# Changing a nanobody against ArsD

The target is the arsenical resistance operon transcriptional repressor ArsD, from the Asgard group: MKDIKKRKHKMNELIIFEMDLTGGTCGFPAPIPGLKPADQIRNELIRRNRIINNLKSTFNIEIERIFLKNVSFLNNEIVKNFIFNQGIDAMPVFLLDGNKIVHHGSFPDLDIISQILSKEIPKKSE

The starting nanobody, numbered sequentially along the chain: QVQLQESGGGLVQAGGSLRLSCAASGSESIIDTMGWYRQAPGKQREFVAISIGEVNLAAGSVKGRFTISRDNAKNTVYLQMNSLEPEDTAVYYCNVYDRGIDYWGQGTQVTVSA

Backbone model:
């Protein structure tokens, strides 16, 4: 009789703590004259989403995004204390497995984030 | 439905002080997240300060000069602005984030003369 053991592999988790780059949806004042803030914000949001999707394809990780305005931002004591001590310029903060800040202060391009994560977790099998 | 009433803006000399107030009405519960943003002519809106529950954070450019505080009984957030500089000239906007919805004030002008 074969004993089929279901091995539990703890999936690594990356939590990215970010400032909200989009303006409010309702009640936001008139657009900024002479600037294209919506385009700049949209392009950065697209860039970040593409990076996150590629990281999920490359690594066996769950990725959660927590934005500053959300009260769940306060649920992680390591990141709360880090930002309290370092200030808002320390954002965004990349927290691995609930206990290790692996990057902060920028949302870098895919190659940089992939290099950082490769030192910590294995890539998916091909 | 949250409604915001801002006050406290105006004209002040460099080195002076102003206190902005923003009272939120239309919510029976305490609002956890209240803050201030500003927009100078020709620039993008920028973060100034936020109060999230018991935590207060300010942008590096105003840290030490601006202090955010709140009165939960009144659902009111304050911005104490000291040592004002001409570069602080902007329209200041109150923001409330309540249950996934952003509410914004109409803005109050702060003008700092040299």
């Amino acid at each position: 009789m074969k004993d089929i053991k279901k091995r539990k592999h703890k999936m690594n988790e990356l939590i990215i703590f970010e400032m909200d780059l989009t303006g409010g949806t309702c009640g936001f004042p008139a657009p900024i004259p002479g600037l294209k803030p919506a385009d700049q914000i949209r392009n950065e949001l697209i860039r970040r989403n593409r990076i996150i999707n590629n990281l999920k394809s490359t690594f066996n990780i769950e990725i959660e995004r927590i934005f500053l305005k959300n009260v769940s931002f306060l649920n992680n004591e390591i990141v709360k204390n880090f930002i309290f001590n370092q200030g808002i310029d320390a954002m965004p903060v990349f927290l691995l497995d609930g206990n290790k800040i692996v990057h902060h202060g920028s949302f870098p391009d895919l190659d940089i984030i992939s290099q950082i994560l490769s030192k910590e977790i294995p890539k998916k099998s091909e | 439905q949250v409604q915001l009433q801002e006050s406290g803006g105006g004209l002040v000399q460099a080195g002076g002080s102003l206190r902005l107030s923003c009272a939120a009405s239309g919510s029976e519960s305490i609002i956890d997240t209240m803050g201030w943003y500003r927009q100078a002519p020709g620039k993008q809106r920028e973060f100034v300060a936020i109060s999230i529950g018991e935590v207060n954070l300010a942008a590096g450019s105003v840290k030490g000069r601006f202090t955010i505080s709140r009165d939960n009984a009144k659902n009111t957030v304050y911005l104490q602005m000291n040592s004002l500089e001409p570069e602080d000239t902007a329209v200041y906007y109150c923001n409330v984030y309540d249950r996934g919805i952003d509410y914004w004030g109409q803005g109050t002008q702060v003008t700092v003369s040299a």

All structures and outcomes here come from computation, not experiment.

## V55W

What happens to predicted affinity when V55W is introduced into the binder? It rises. In CDR2, V55 touches the target's L74 and K80. Tryptophan keeps both and reaches L68 and F73, probably filling this hydrophobic patch better. The pose shifts, and the binder's K63 gains a hydrogen bond to the backbone of target F84. This mutant becomes the baseline.

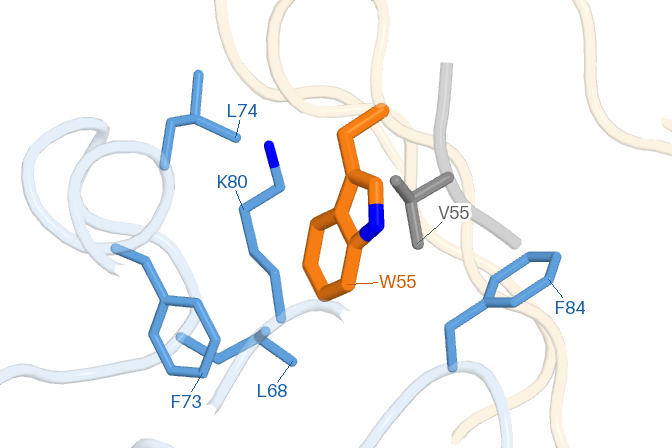
V55W beside target L68, F73, L74, K80 and F84, with the old side chain gray, the new one orange and the target blue. These views use one predicted model apiece and draw its polar contacts as dashes; the description keeps to bonds found in a majority of the models.

## I52M+G53K

Does I52M+G53K do anything to predicted binding? Yes, it strengthens it. Methionine keeps isoleucine's contacts with target L68 and L74 but trades V71 for K69. Next door in CDR2, where glycine had no steady partner, K53 meets target V71, perhaps through its hydrocarbon stem. This mutant alone cannot divide the credit, and both changes join the baseline.

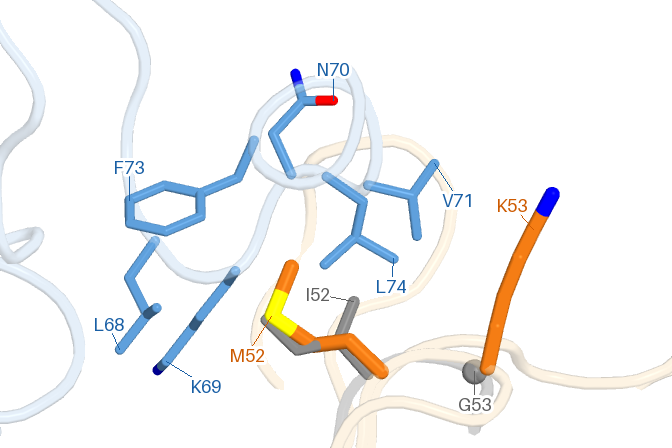
I52M+G53K beside target L68, K69, N70, V71, F73 and L74.

## Y97F

Is the Y97F mutant predicted to bind worse than the baseline? No, it is about equivalent. Either ring at this CDR3 position rests against target K69, so the hydroxyl seems dispensable. The baseline keeps tyrosine.

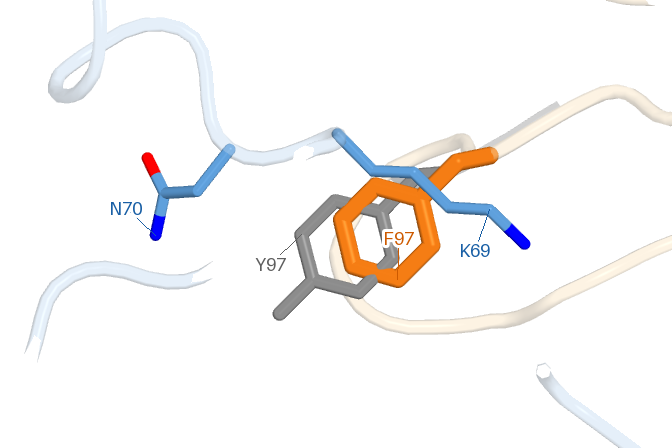
Y97F beside target K69 and N70.

## Y97L

What would you expect from Y97L? Expect roughly unchanged binding. Leucine also lies against target K69, suggesting that a nonpolar surface is enough, aromatic or not. The change is not kept.

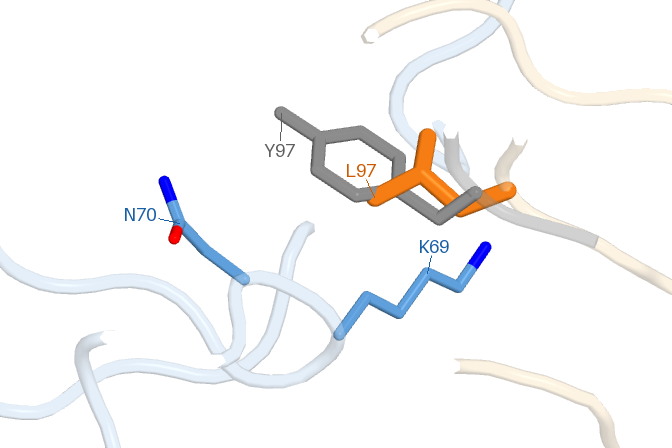
Y97L beside target K69 and N70.

## T33I

Is T33I worth synthesizing for tighter binding? No, it is predicted to bind far worse. In CDR1, T33 touches target K69 and hydrogen-bonds to its backbone. With isoleucine, no reliable complex emerges. The likely trouble is a bulkier side chain that has no hydroxyl to offer that backbone, and T33 stays.

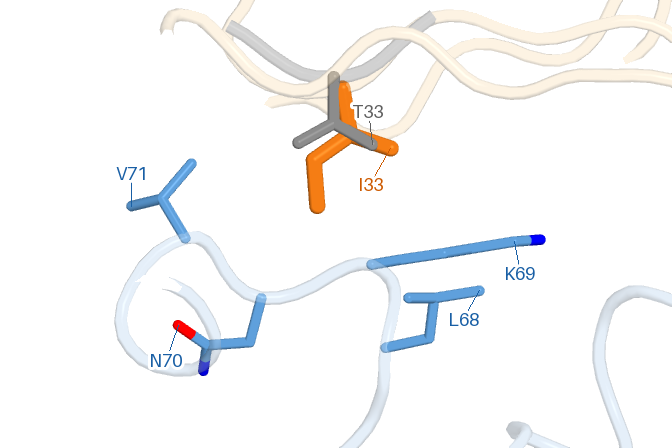
T33I laid onto the baseline pose, beside target L68, K69, N70 and V71.

## D102Y

What happens to predicted affinity with D102Y? It falls steeply. In CDR3, D102 forms a salt bridge with target K69, although it also sits near the like charge of target D20. Tyrosine cannot form that bridge, and the mutant finds no dependable pose. The attraction appears to matter more than the repulsion, so D102 remains.

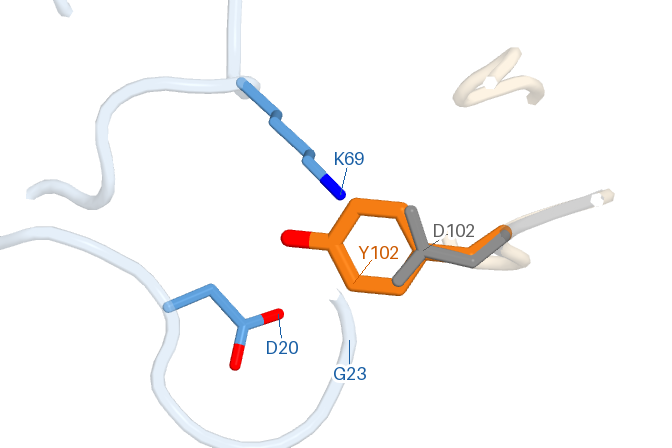
D102Y laid onto the baseline pose, beside target D20, G23 and K69.

## L57M

Does L57M do anything to predicted binding? Not really, it is neutral. In CDR2, L57 leans on the target's helical F84 and I88. Methionine, similarly sized and nonpolar, keeps both and adds I83, without a clear benefit. Leucine stays.

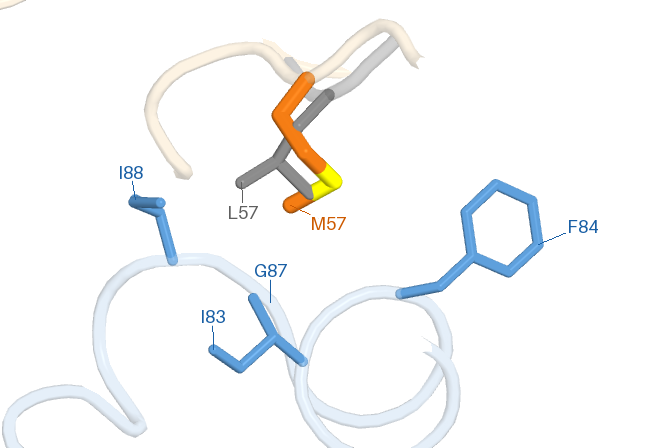
L57M beside target I83, F84, G87 and I88.

## L57E

Is L57E predicted to bind worse than the baseline? Yes, far worse, with no trustworthy pose. Glutamate would put a charge where leucine meets target F84 and I88, which cannot replace the water a carboxylate gives up on burial. That probably explains the loss, and the change is dropped.

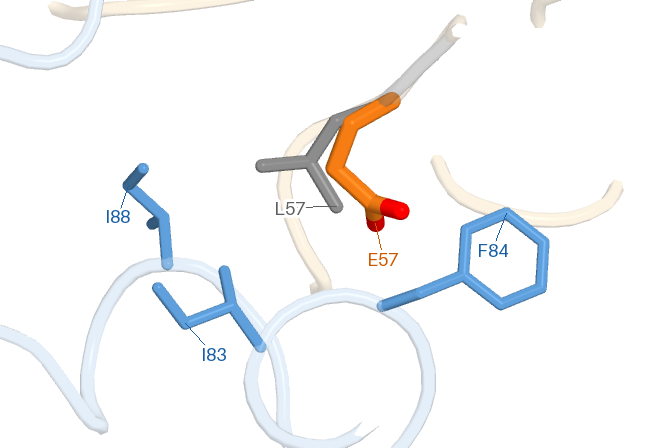
L57E laid onto the baseline pose, beside target I83, F84 and I88.

## M52E+W55V

What would you expect from M52E+W55V? Expect much weaker binding. In the baseline, both CDR2 residues touch target L68 and L74, but the mutant yields no convincing complex. One change brings charge to this oily patch, while the other undoes the helpful tryptophan. Since the starting design docks with V55, glutamate is the stronger suspect, though it is not tested alone. Neither is kept.

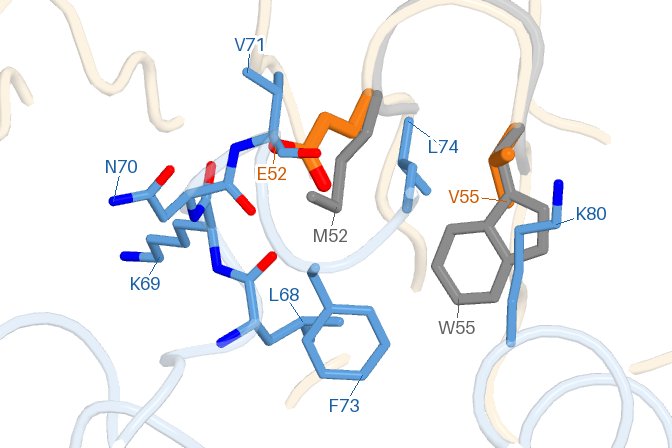
M52E+W55V laid onto the baseline pose, beside target L68, K69, N70, V71, F73, L74 and K80.

## M52I+Y97F

Is M52I+Y97F worth synthesizing for tighter binding? Probably not, as predicted binding is about the same. Isoleucine keeps target L68 and L74 and swaps K69 back for V71, while F97 stays against K69. Because Y97F alone is neutral, the two residues at 52 look interchangeable, hinting that G53K supplied the earlier gain. The baseline stands.

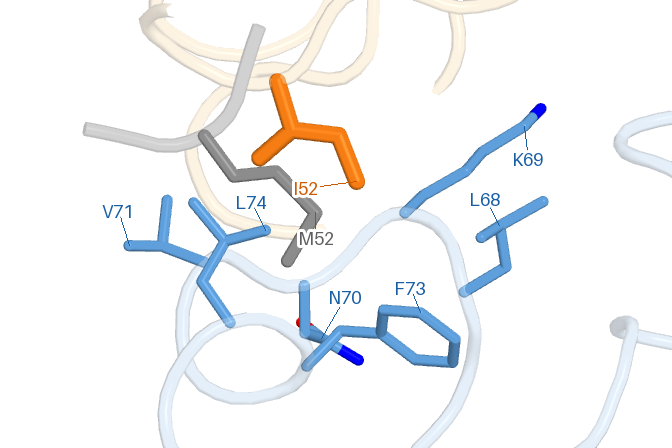
M52I beside target L68, K69, N70, V71, F73 and L74.

## K53V+Y97E

What happens to predicted affinity with K53V+Y97E? It drops sharply. Valine at 53 touches target L74 instead of V71, and the binder's D32 loses V71 too. Glutamate at 97 might have paired with target K69, yet it only grazes the lysine that tyrosine rested against. Either change could be responsible, and both are discarded.

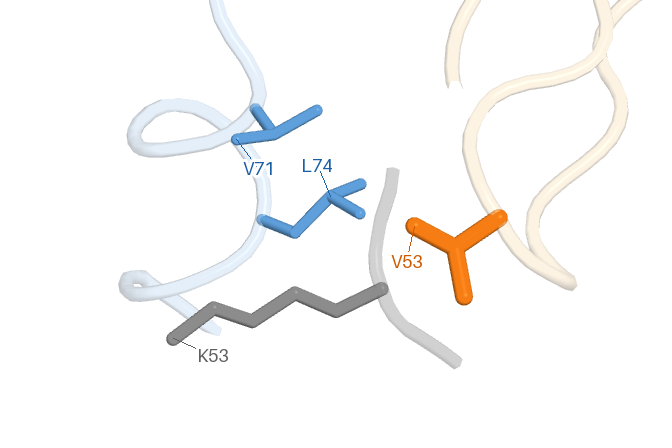
K53V beside target V71 and L74.

## M52Y

Does M52Y do anything to predicted binding? Yes, it weakens it greatly. Tyrosine still touches target L68 and L74 and even hydrogen-bonds to the L68 backbone. But it loses target K69, the pose shifts, and the binder's K53 comes off target V71. A site that accepts isoleucine or methionine may be too cramped for a rigid ring, so M52 stays.

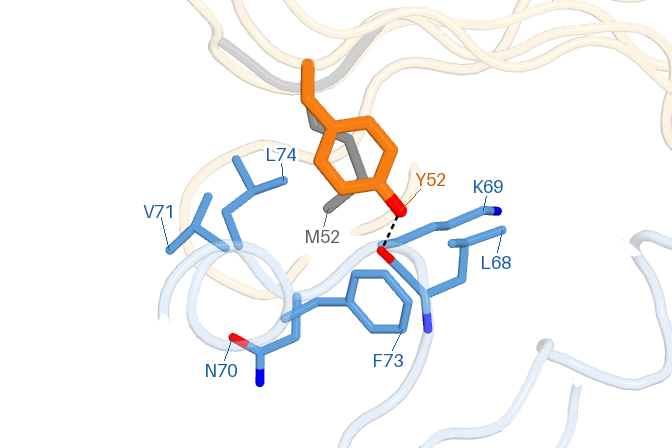
M52Y beside target L68, K69, N70, V71, F73 and L74.

## N95Y

Is N95Y predicted to bind worse than the baseline? No, it is better. In CDR3, N95 hydrogen-bonds to target K69, whereas tyrosine hardly reaches it, so the local contacts do not explain the gain. The benefit may come through the framework: the binder's Y37 now meets target G23, its Q44 meets target P37, and its R45 forms a backbone-to-backbone hydrogen bond with target T25. Although the binder's L57 loses target F84, this mutant becomes the baseline.

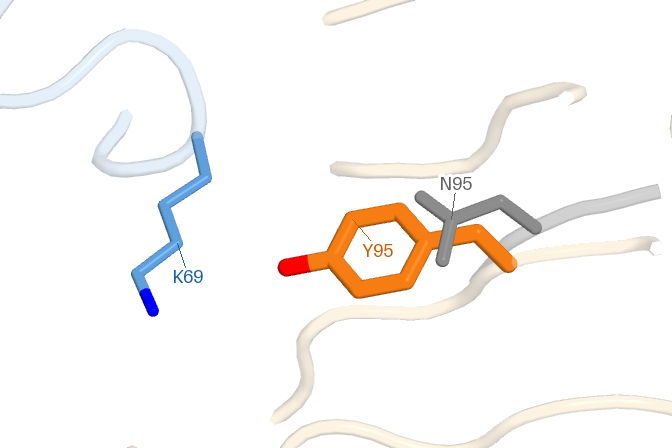
N95Y beside target K69.

## W55Y+D102S

What would you expect from W55Y+D102S? Expect far weaker binding, with no settled pose. The baseline's W55 spans target L68, F73, L74, K80 and F84, which a smaller, more polar ring may cover less well. Serine at 102 gives up the salt bridge to target K69. The result echoes D102Y, but the two changes cannot be separated, and neither is kept.

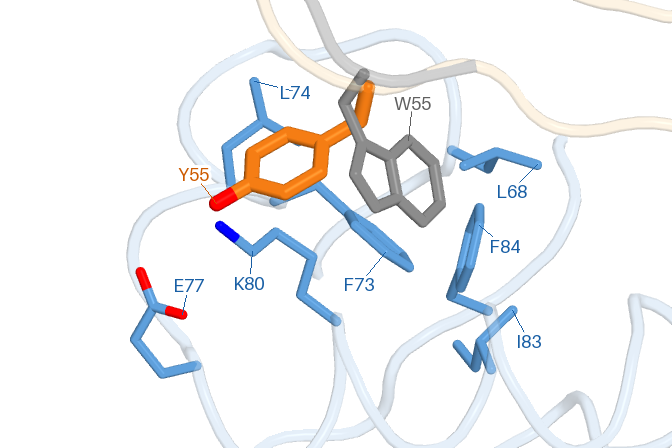
W55Y laid onto the baseline pose, beside target L68, F73, L74, E77, K80, I83 and F84.

## A58Y+Y97F

Is A58Y+Y97F worth synthesizing for tighter binding? Probably not, since predicted binding hardly moves. In CDR2, A58 has no steady partner, and tyrosine merely brushes target I88, so the added bulk seems to go unused. F97 keeps target K69 and adds N70. The baseline is unchanged.

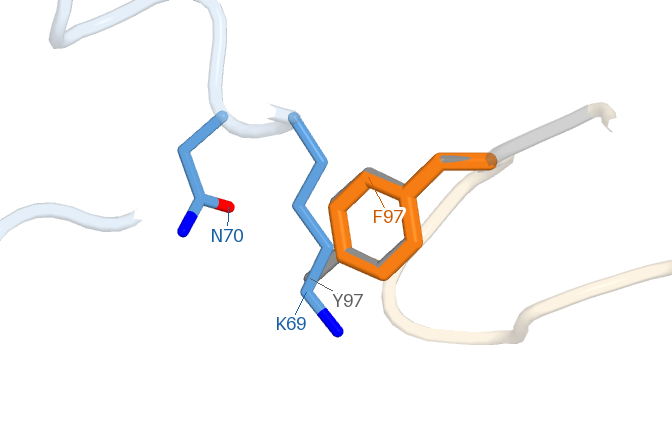
Y97F beside target K69 and N70.

## L57F+Y97F

What happens to predicted affinity with L57F+Y97F? It falls a long way, and the binder docks differently. Position 57 leaves target I83 and I88 for M19, G23, G24 and L68, while position 97 leaves K69 for K80, N81 and F84. Y97F is tolerated in every other mutant carrying it, so the likelier cause is a ring that fits poorly in leucine's place. Both changes are dropped.

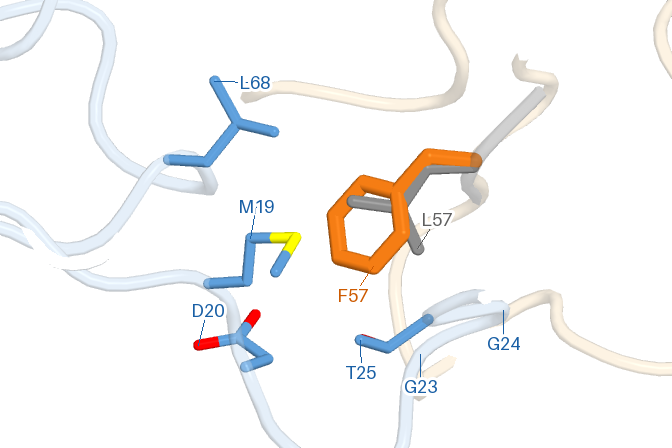
L57F with the baseline binder laid onto the mutant's pose, beside target M19, D20, G23, G24, T25 and L68.

## What ArsD wants from a binder

The best design carries I52M+G53K+V55W+N95Y. It has a confidently modelled interface and is predicted to bind far better than the starting nanobody.

Its sequence: QVQLQESGGGLVQAGGSLRLSCAASGSESIIDTMGWYRQAPGKQREFVAISMKEWNLAAGSVKGRFTISRDNAKNTVYLQMNSLEPEDTAVYYCYVYDRGIDYWGQGTQVTVSA

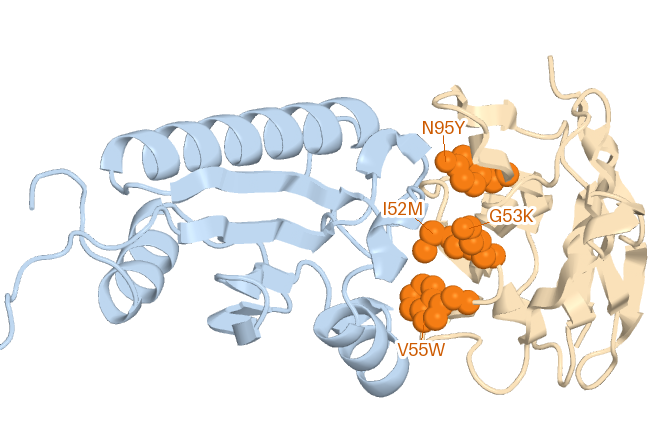
The whole final complex, with the target pale blue, the binder pale orange and side chains that differ from the start as orange spheres.

The predictions favor covering the target's hydrophobic surface, from L68, F73 and L74 across to I83, F84 and I88, with well-fitted nonpolar CDR2 residues. That means tryptophan at binder position 55, methionine or isoleucine at 52, and leucine or methionine at 57. Lysine at 53, against target V71, also appears useful.

Around target K69, they favor the binder's T33 for its hydrogen bond to the backbone, D102 for its salt bridge, and tyrosine, phenylalanine or leucine at 97. Tyrosine is preferred to asparagine at 95, perhaps because it helps the framework settle against target G23, T25 and P37.

They argue against replacing T33 with isoleucine, removing the charge at 102, and putting glutamate at 57 or tyrosine at 52. Glutamate at 52 and phenylalanine at 57 also look risky, though each appears only alongside another change. Extra bulk is predicted to help at some positions and hurt at others, so a new contact matters only if the rest of the interface stays seated.